The site on this phage tail protein from Enterobacterales poses a problem of mixed chemistry. It is largely helical, with tryptophans and aliphatic side chains among acidic and basic ones, so a binder must cover greasy surface without stranding the charges beside it. The binder here was an antibody Fv, numbered sequentially along each chain. Its residues are marked VH or VL, and unmarked residues belong to the target. All structures and binding effects were computed, and none was tested experimentally.

Target sequence: MAKKDLRSLAIAPRAGFRHKTVVVPEWDGATVILREASSGAWLRWREVAVKGEANPDETVKASIEDQITNNILADVTLFVDVLLDESGLQAFSNEDIPLVAESYGPVHARLLKEALDLSKQDIETAEKK

Starting design: VH: QVQLKESGPDLVQPSQTLSLTCTVSGFSLTSYDVHWVRQPPGKGLEWVGTLEYDGSTYYNSALKSRLSISRDTSKNQVFLKLSSLETEDTAMYYCTRSAQFQFTGIQFVYWGQGTSVTVSS VL: DIQMTQTTSSLSASLGDRVTFSCRASQDVGRHLNWYQQKPDGTVKLLIFYTFFLWSGVPSRFSGSGSGTDYSLTIANLEQEDFATYFCQQSKDYPFTFGSGTKLEIK

This is the structural model for those sequences.
């Protein structure tokens, strides 16, 4: 069996991230893997969220204004980062953000919250050490 | 442009009711939460209460028995009423708007200039 | 209620210095921790939200860190405009609460 190279291990979607497997009843019982958000995803989230509140993108807003807000677009940048298929690969890329935002709803928000909560549990564990 | 401006009396007497108005522009009151924050002279900031976009209110427990926050969405106005005034209610009063971020909590993004209120006999 | 403690009421520093402000919560606030700047004229501005993120237009010499109950604001390379009072504020739970503030004064 060939050894996995260090480069592939270090950049795999789950490499060094907390994760858990979740069954999504609303998606016909699909199995997904949630991971904690990467630092890159949080930087993209901040860029979209802050820009939308301070200097709204009038062009983007005009095309999708009836269905989503800049806050939804920002949260979707985190969502596409944390959602892995059952094989451990990202189900969506950053290029999919506008498409996902059009259908973003309570199930997506629940899954994102579960992914973000993965980081909170380690803060308590680390403090006890 | 998002703007908030506080208005109301600058001098009131103990036991009276303070009535303040926050006039907003650049956003809808049915889409964003508006908050009241005050600062007594020489002291820190104190959250007074929140009017959420859906009309729900949350009050600082220290003030809850004397506090009422309401709105008129058609006039873009949020109101603060604080009854049974005491000299300790002397403060600069600010209204603020938070962003609608779902997972990072509430932050007071846009602030009015503040209105100074003195409670004195 | 979650109490926010800023034990230092004032700091003195010179232009170009690096300063760090400390803020402690009475319980874990889960990084729901914001920093505000208040100028002497009473103007208040959001600097940092969610412990780390700079608001729009805030210079990169400002940074935030922390987790759990212990949080910090750092200003590198102090400029004239940075001499103000700095407040931390938690938004984990109602009532939202502020620290008492730390005034940064010119030395």
């Amino acid at each position: 069996m060939a050894k996995k190279d260090l480069r592939s291990l270090a950049i795999a979607p789950r490499a060094g991230f907390r994760h858990k497997t979740v069954v999504v009843p609303e998606w016909d019982g699909a199995t997904v893997i949630l991971r904690e958000a990467s630092s890159g995803a949080w930087l993209r989230w901040r860029e979209v969220a802050v820009k939308g509140e301070a200097n709204p993108d009038e062009t983007v807003k005009a095309s999708i204004e009836d269905q989503i807000t800049n806050n939804i677009l920002a949260d979707v940048t985190l969502f596409v980062d944390v959602l892995l298929d059952e094989s451990g690969l990202q189900a969506f890329s950053n290029e999919d953000i506008p498409l996902v935002a059009e259908s973003y709803g309570p199930v997506h928000a629940r899954l994102l919250k579960e992914a973000l909560d993965l980081s909170k549990q380690d803060i308590e564990t680390a403090e006890k050490k | 442009q998002v703007q908030l401006k506080e208005s109301g009396p600058d001098l009131v007497q103990p036991s009276q009711t303070l009535s303040l108005t926050c006039t907003v522009s650049g956003f809808s009151l049915t889409s964003y939460d508006v908050h009241w924050v005050r600062q007594p002279p020489g002291k820190g900031l104190e959250w007074v209460g929140t009017l959420e976009y859906d009309g729900s209110t949350y009050y600082n427990s220290a003030l809850k028995s004397r506090l009422s926050i309401s709105r008129d969405t058609s006039k873009n106005q949020v109101f603060l009423k604080l009854s049974s005034l005491e000299t300790e209610d002397t403060a600069m009063y600010y209204c603020t708007r938070s962003a609608q971020f779902q997972f990072t909590g509430i932050q007071f993004v846009y602030w009015g200039q503040g209105t100074s209120v003195t409670v004195s006999s | 209620d979650i109490q926010m403690t800023q034990t230092t009421s004032s700091l003195s520093a010179s232009l170009g210095d690096r300063v760090t402000f400390s803020c402690r919560a009475s319980q874990d606030v889960g990084r729901h921790l914001n920093w505000y700047q208040q100028k002497p004229d009473g103007t208040v501005k959001l600097l940092i939200f969610y412990t780390f993120f700079l608001w729009s237009g805030v210079p990169s010499r400002f940074s935030g860190s922390g987790s759990g109950t212990d949080y910090s604001l750092t200003i590198a390379n102090l400029e004239q405009e940075d001499f103000a009072t700095y407040f931390c504020q938690q938004s984990k739970d109602y009532p939202f609460t502020f620290g008492s503030g730390t005034k940064l004064e010119i030395k």

Each trial was built on and compared with the best design so far, called the reference.

## Trial 1: VH 101 and 110

The VH replacements were F to Y at position 101 and Y to N at position 110. VH F101 had packed against W45, A49 and E53, and VH Y110 had hydrogen-bonded to the E53 backbone. Predicted binding was sharply reduced, and the reference stayed. No reliable pose emerged, so either an added hydroxyl in a mostly nonpolar spot or the lost hydrogen bond could have been responsible.

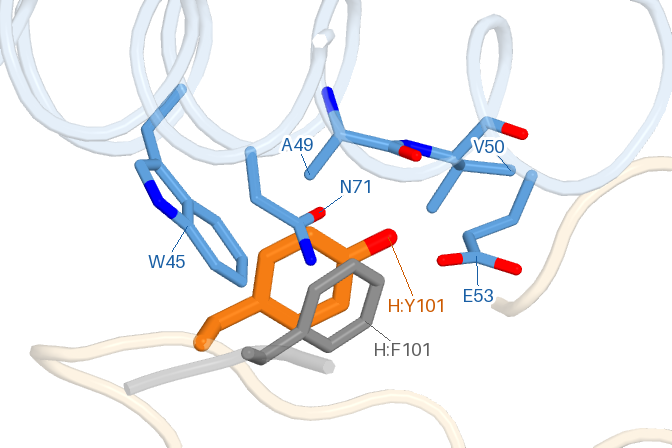
VH F to Y at position 101 is overlaid on the earlier pose near W45, A49 and E53, with the old side chain gray, the new one orange and target residues blue. Dashes in these pictures mark polar contacts in a single prediction; the description keeps to bonds found in a majority of the models.

## Trial 2: VH 104 and VL 53

This trial combined T to F at VH position 104 with F to D at VL position 53. Both old residues lay against W42 and W45, and VL F53 also reached R46. The variant ranked far lower and was dropped. It had no convincing pose. A ring may have crowded the tryptophans, or a carboxylate may have been costly to bury against them.

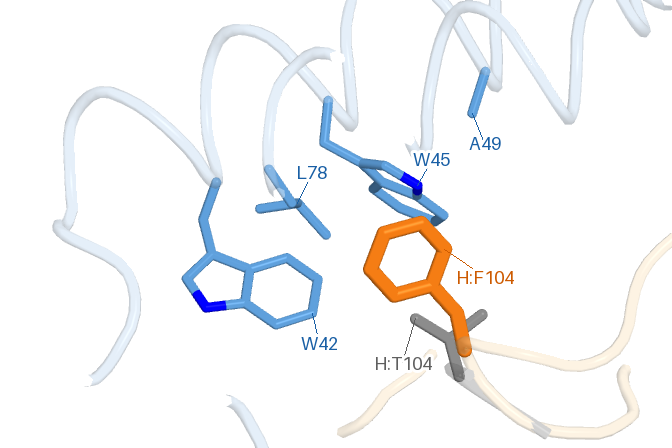
VH T to F at position 104 is overlaid on the earlier pose beside W42 and W45.

## Trial 3: VL 50

The replacement was Y to L at VL position 50, where the tyrosine only grazed W42. Computed binding fell steeply, leaving the reference in place. The complex could not be modeled with confidence, a larger effect than so light a contact explains.

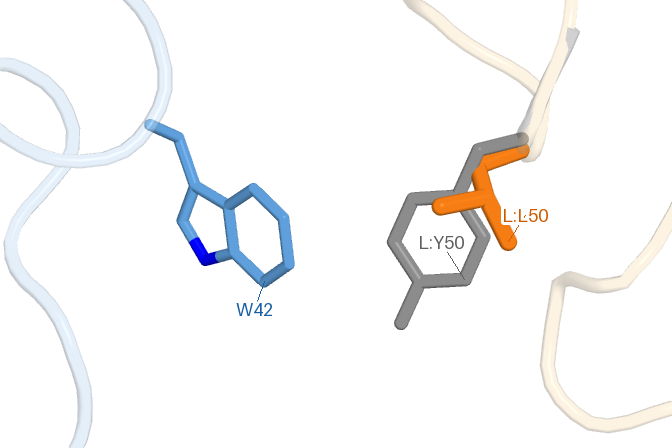
VL Y to L at position 50 is overlaid on the earlier pose near W42.

## Trial 4: VH 27 and 104

VH received F to Y at position 27, which had no stable target contact, and T to V at position 104, which rested on W42 and W45. The variant outperformed the reference in silico, and both replacements were kept. VH Y27 still made no lasting contact, while VH V104 retained both tryptophans. Valine trades threonine's hydroxyl for a methyl at about the same size, which plausibly suited the indole rings, though an indirect contribution from VH Y27 could not be excluded.

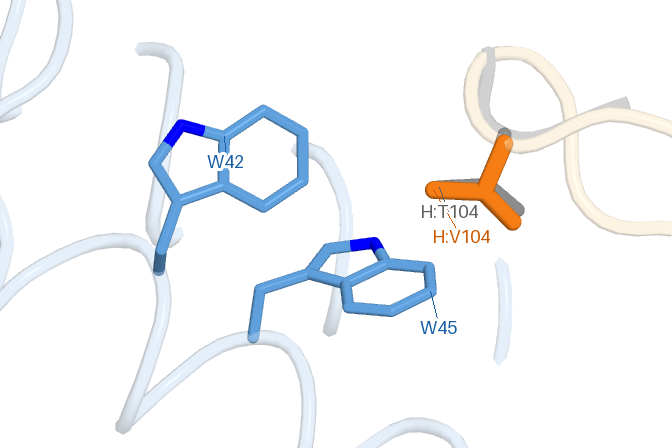
VH T to V at position 104 is shown with W42 and W45.

## Trial 5: VH 101 and VL 53

Here F to S at VH position 101 accompanied F to L at VL position 53. The first ring had contacted W45, A49 and E53, the second W42, W45 and R46. Predicted binding dropped greatly, and neither replacement was retained. No dependable pose was found. Both changes removed a ring from W45, with serine giving up much more nonpolar surface than leucine.

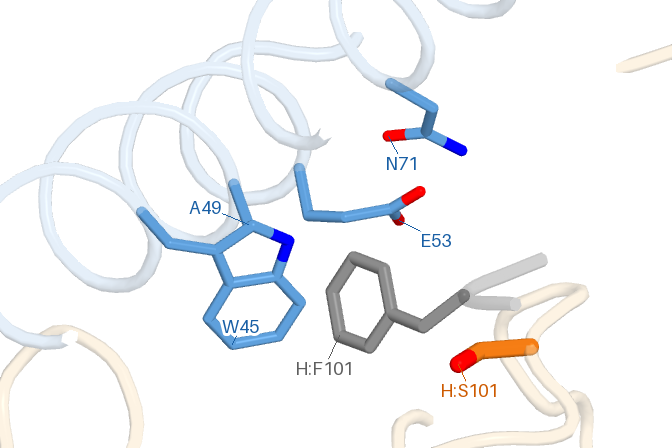
VH F to S at position 101 is overlaid on the earlier pose near W45, A49 and E53.

## Trial 6: VL 31 and 32

In the first VL loop, the replacements were R to F at position 31 and H to Y at position 32. Neither old residue touched the target consistently. Computed binding went up, and this design became the reference. The pose shifted, with VL F31 brushing S119 and VL Y32 both packing against K120 and hydrogen-bonding to it. Tyrosine suits lysine because its ring can lie along the aliphatic stem while its hydroxyl accepts a hydrogen bond. Removing an arginine near K120 may also have helped, but the two replacements were not separated.

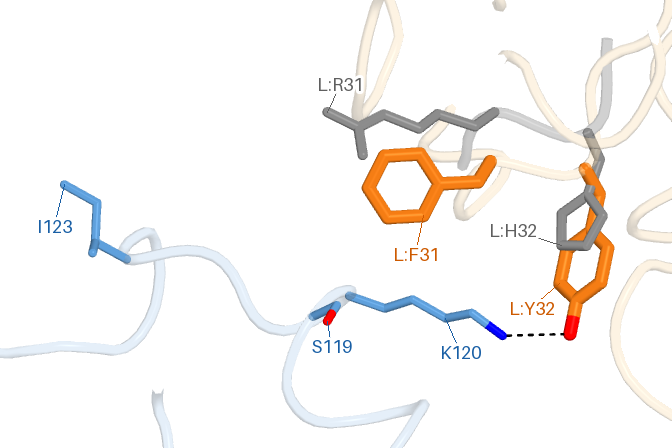
VL H to Y at position 32 and R to F at position 31 are shown with S119, K120 and I123.

## Trial 7: VH 97 and VL 50

R to K at VH position 97 was paired with Y to N at VL position 50. VH R97 formed a salt bridge with E53, and VL Y50 by now packed on W42 and hydrogen-bonded to K120. The pair underperformed by a wide margin in silico and was discarded. VH K97 kept the salt bridge, but VL N50 had no steady partner. As the pose moved, VL Y32 lost K120 and VL F53 lost W45. Together with trial 3, this suggested that VL Y50 helped seat its neighbors, although the lysine may have shared the blame.

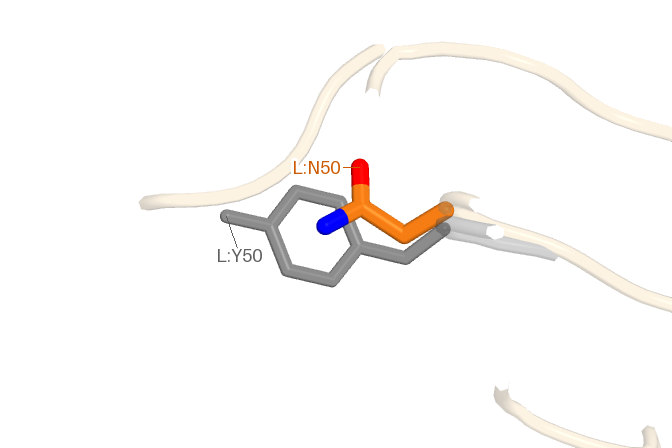
VL Y to N at position 50 is shown with the old binder overlaid on the new pose and no target residue close enough to draw.

## Trial 8: VH 110

Y to N at VH position 110 was tried alone, replacing the tyrosine that bonded to the E53 backbone. Predicted binding was essentially unchanged, so the reference stood. VH N110 made no persistent contact and VH S31 left I64, while VH V2 gained P56 and VL Y94 gained E127. The hydrogen bond thus seemed dispensable or compensated, which made VH Y101 the likelier culprit in trial 1.

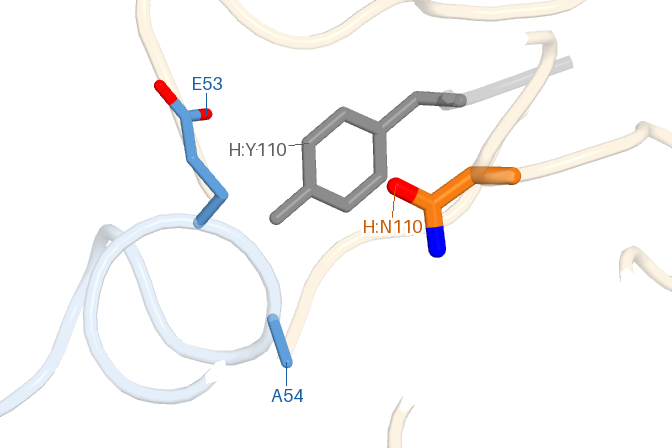
VH Y to N at position 110 is shown with E53 and A54.

## Trial 9: VH 100

Next came Q to T at VH position 100, whose backbone hydrogen-bonded to N71. The variant ranked about level with the reference and was not adopted. VH T100 bonded to both E53 and N71 through backbone and side chain. New hydrogen bonds replace bonds to water, which may be why they brought no net gain.

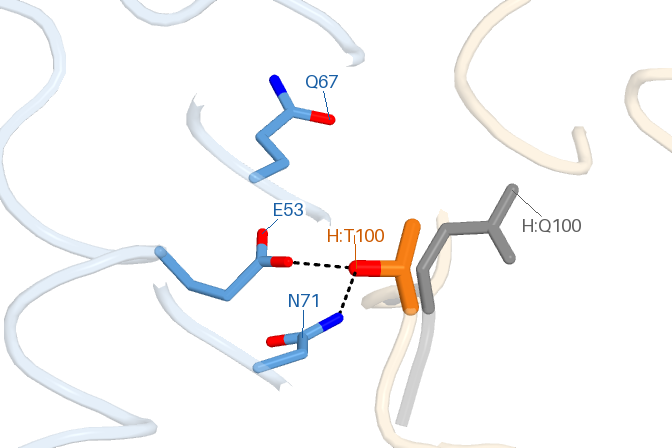
VH Q to T at position 100 is shown with E53, Q67 and N71.

## Trial 10: VL 49

The replacement was F to L at VL position 49, a framework residue lying against W45 and V50. Computed binding went down markedly, and the phenylalanine stayed. VL L49 held W45 but lost V50, and the pose shifted. Leucine was probably too small to span both.

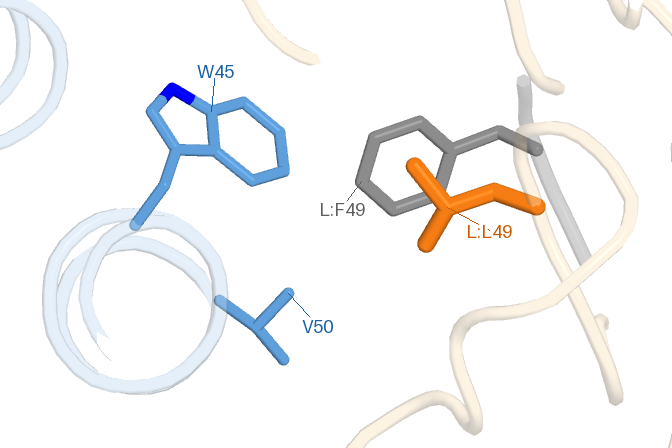
VL F to L at position 49 is shown with W45 and V50.

## Trial 11: VH 101 and VL 32

F to Y at VH position 101 was combined with Y to M at VL position 32. The old residues had engaged W45, A49 and E53, and K120, respectively. This design ranked far below the reference and was set aside. In a shifted pose, VH Y101 kept W45 and A49, left E53, packed on N70, N71 and A74, and bonded to the N70 and N71 backbone. VL M32 had no stable contact. The hydroxyl may have found partners only by displacing the binder, but losing K120 could also explain the result.

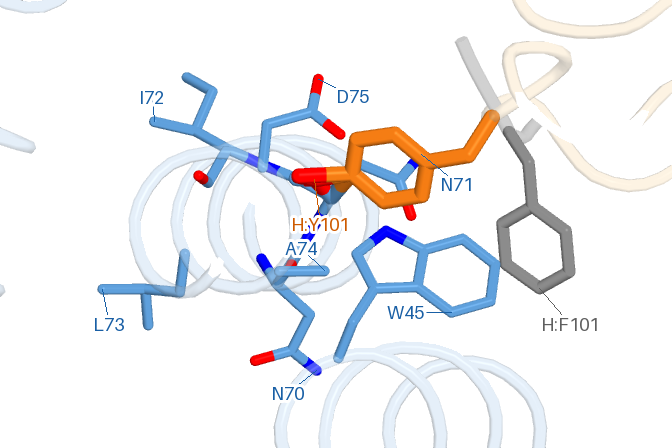
VH F to Y at position 101 is shown with W45, N70, N71 and A74.

## Trial 12: VL 53

F to L at VL position 53 was made by itself, replacing the ring that touched W42, W45 and R46. Predicted binding improved, giving a new reference. VL L53 kept both tryptophans and released R46, and the pose shifted so that VL F52 reached W42. The smaller, still nonpolar side chain may have let the loop settle more snugly. This pointed to VH S101 as the problem in trial 5, although the background had changed since.

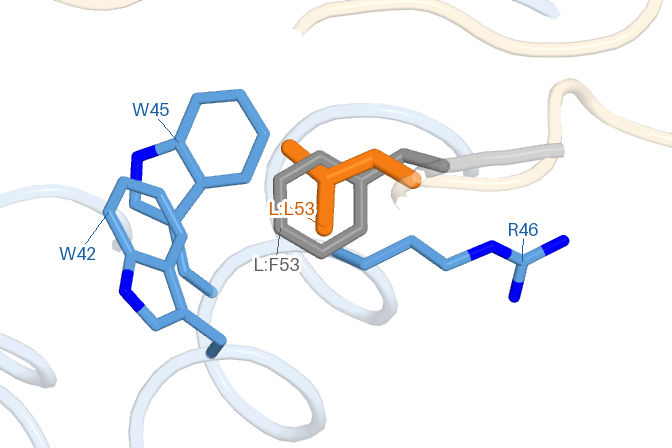
VL F to L at position 53 is shown with W42, W45 and R46.

## Trial 13: VH 101

F to R at VH position 101 replaced the ring that sat against W45, A49 and E53. In silico, the variant underperformed heavily, and the reference was retained. No trustworthy pose formed. Arginine could in principle pair with E53, but this spot apparently favored a plain nonpolar ring, consistent with the tyrosine and serine variants.

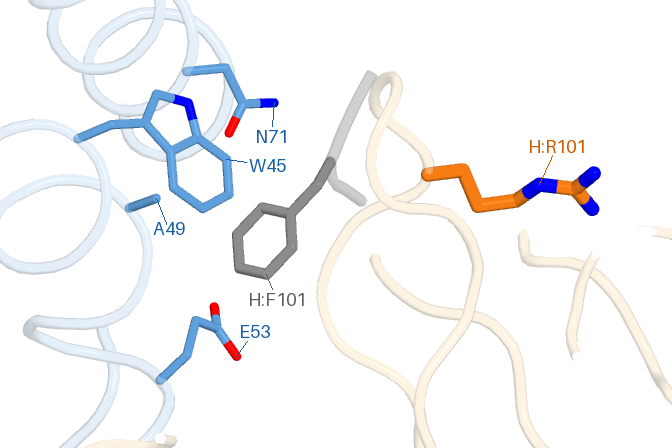
VH F to R at position 101 is shown with W45, A49, E53 and N71.

## Trial 14: VH 102 and 104

The VH replacements were Q to M at position 102, which lightly touched D75 and A109, and V to W at position 104, which lay on W42 and W45. The design ranked much lower and was not kept. Its placement on the target was uncertain. Tryptophan may have overfilled the valine's space, though the methionine's effect was unknown.

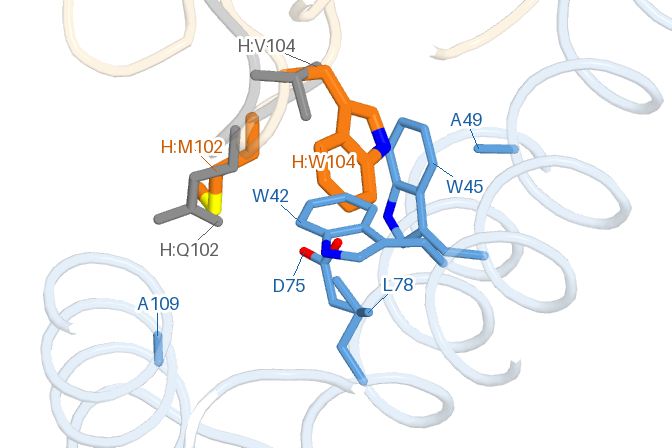
VH V to W at position 104 and Q to M at position 102 are overlaid on the earlier pose near W42, W45, D75 and A109.

## Trial 15: VH 104 and VL 52

V to W at VH position 104 was paired with F to Y at VL position 52. Both old residues contacted W42, and the valine also met W45. Computed binding declined severely, so the reference held. Again no credible pose appeared. Every design with an aromatic residue at VH 104 had fared this way, suggesting a size limit, though each carried a second replacement.

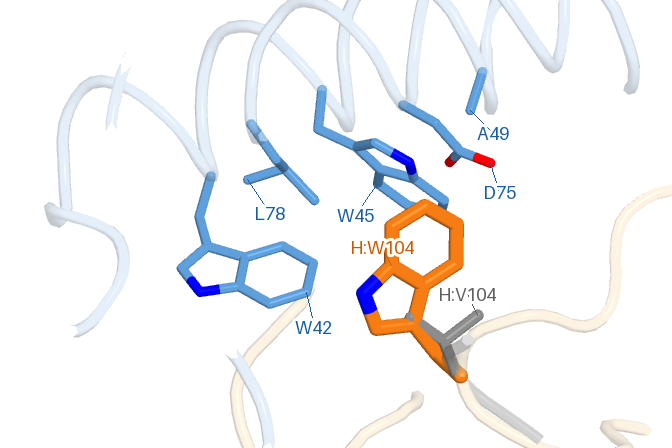
VH V to W at position 104 is overlaid on the earlier pose near W42, W45 and A49.

## The final design and its site

The best design came from trial 12. It carried VH Y27 and V104 with VL F31, Y32 and L53, had a confidently modeled interface, and ranked far above the start.

Final design: VH: QVQLKESGPDLVQPSQTLSLTCTVSGYSLTSYDVHWVRQPPGKGLEWVGTLEYDGSTYYNSALKSRLSISRDTSKNQVFLKLSSLETEDTAMYYCTRSAQFQFVGIQFVYWGQGTSVTVSS VL: DIQMTQTTSSLSASLGDRVTFSCRASQDVGFYLNWYQQKPDGTVKLLIFYTFLLWSGVPSRFSGSGSGTDYSLTIANLEQEDFATYFCQQSKDYPFTFGSGTKLEIK

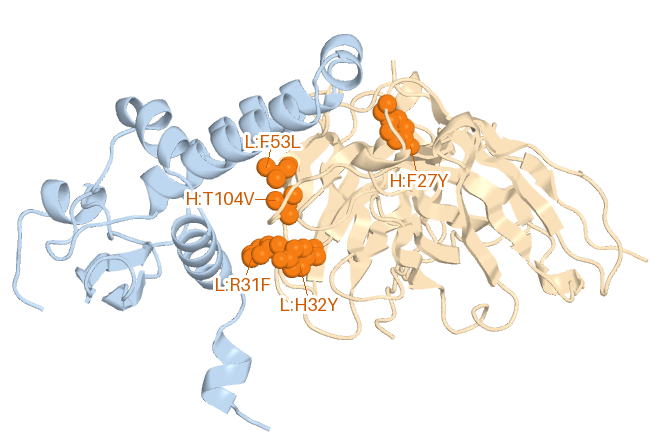
The final complex is shown with the target pale blue, the binder pale orange and side chains that differ from the start as orange spheres.

The predictions favored closely fitted, largely nonpolar cover for W42, W45 and V50. That meant phenylalanine at VH 101 and VL 49, tyrosine at VL 50, leucine at VL 53 and a compact residue such as valine at VH 104. Near S119 and K120, they favored the aromatic pair VL F31 and Y32. The VH R97 salt bridge to E53 persisted, as did VH F103 against L112, K113 and L116, though neither was tested in isolation. VH 100 and 110 tolerated other polar residues without predicted gain.

The models argued against shrinking VL 49 or 50 and against polar or charged groups at VH 101. Less certainly, since these came only in pairs, they disfavored bulky rings at VH 104, an acid at VL 53 and giving up the tyrosine at VL 32.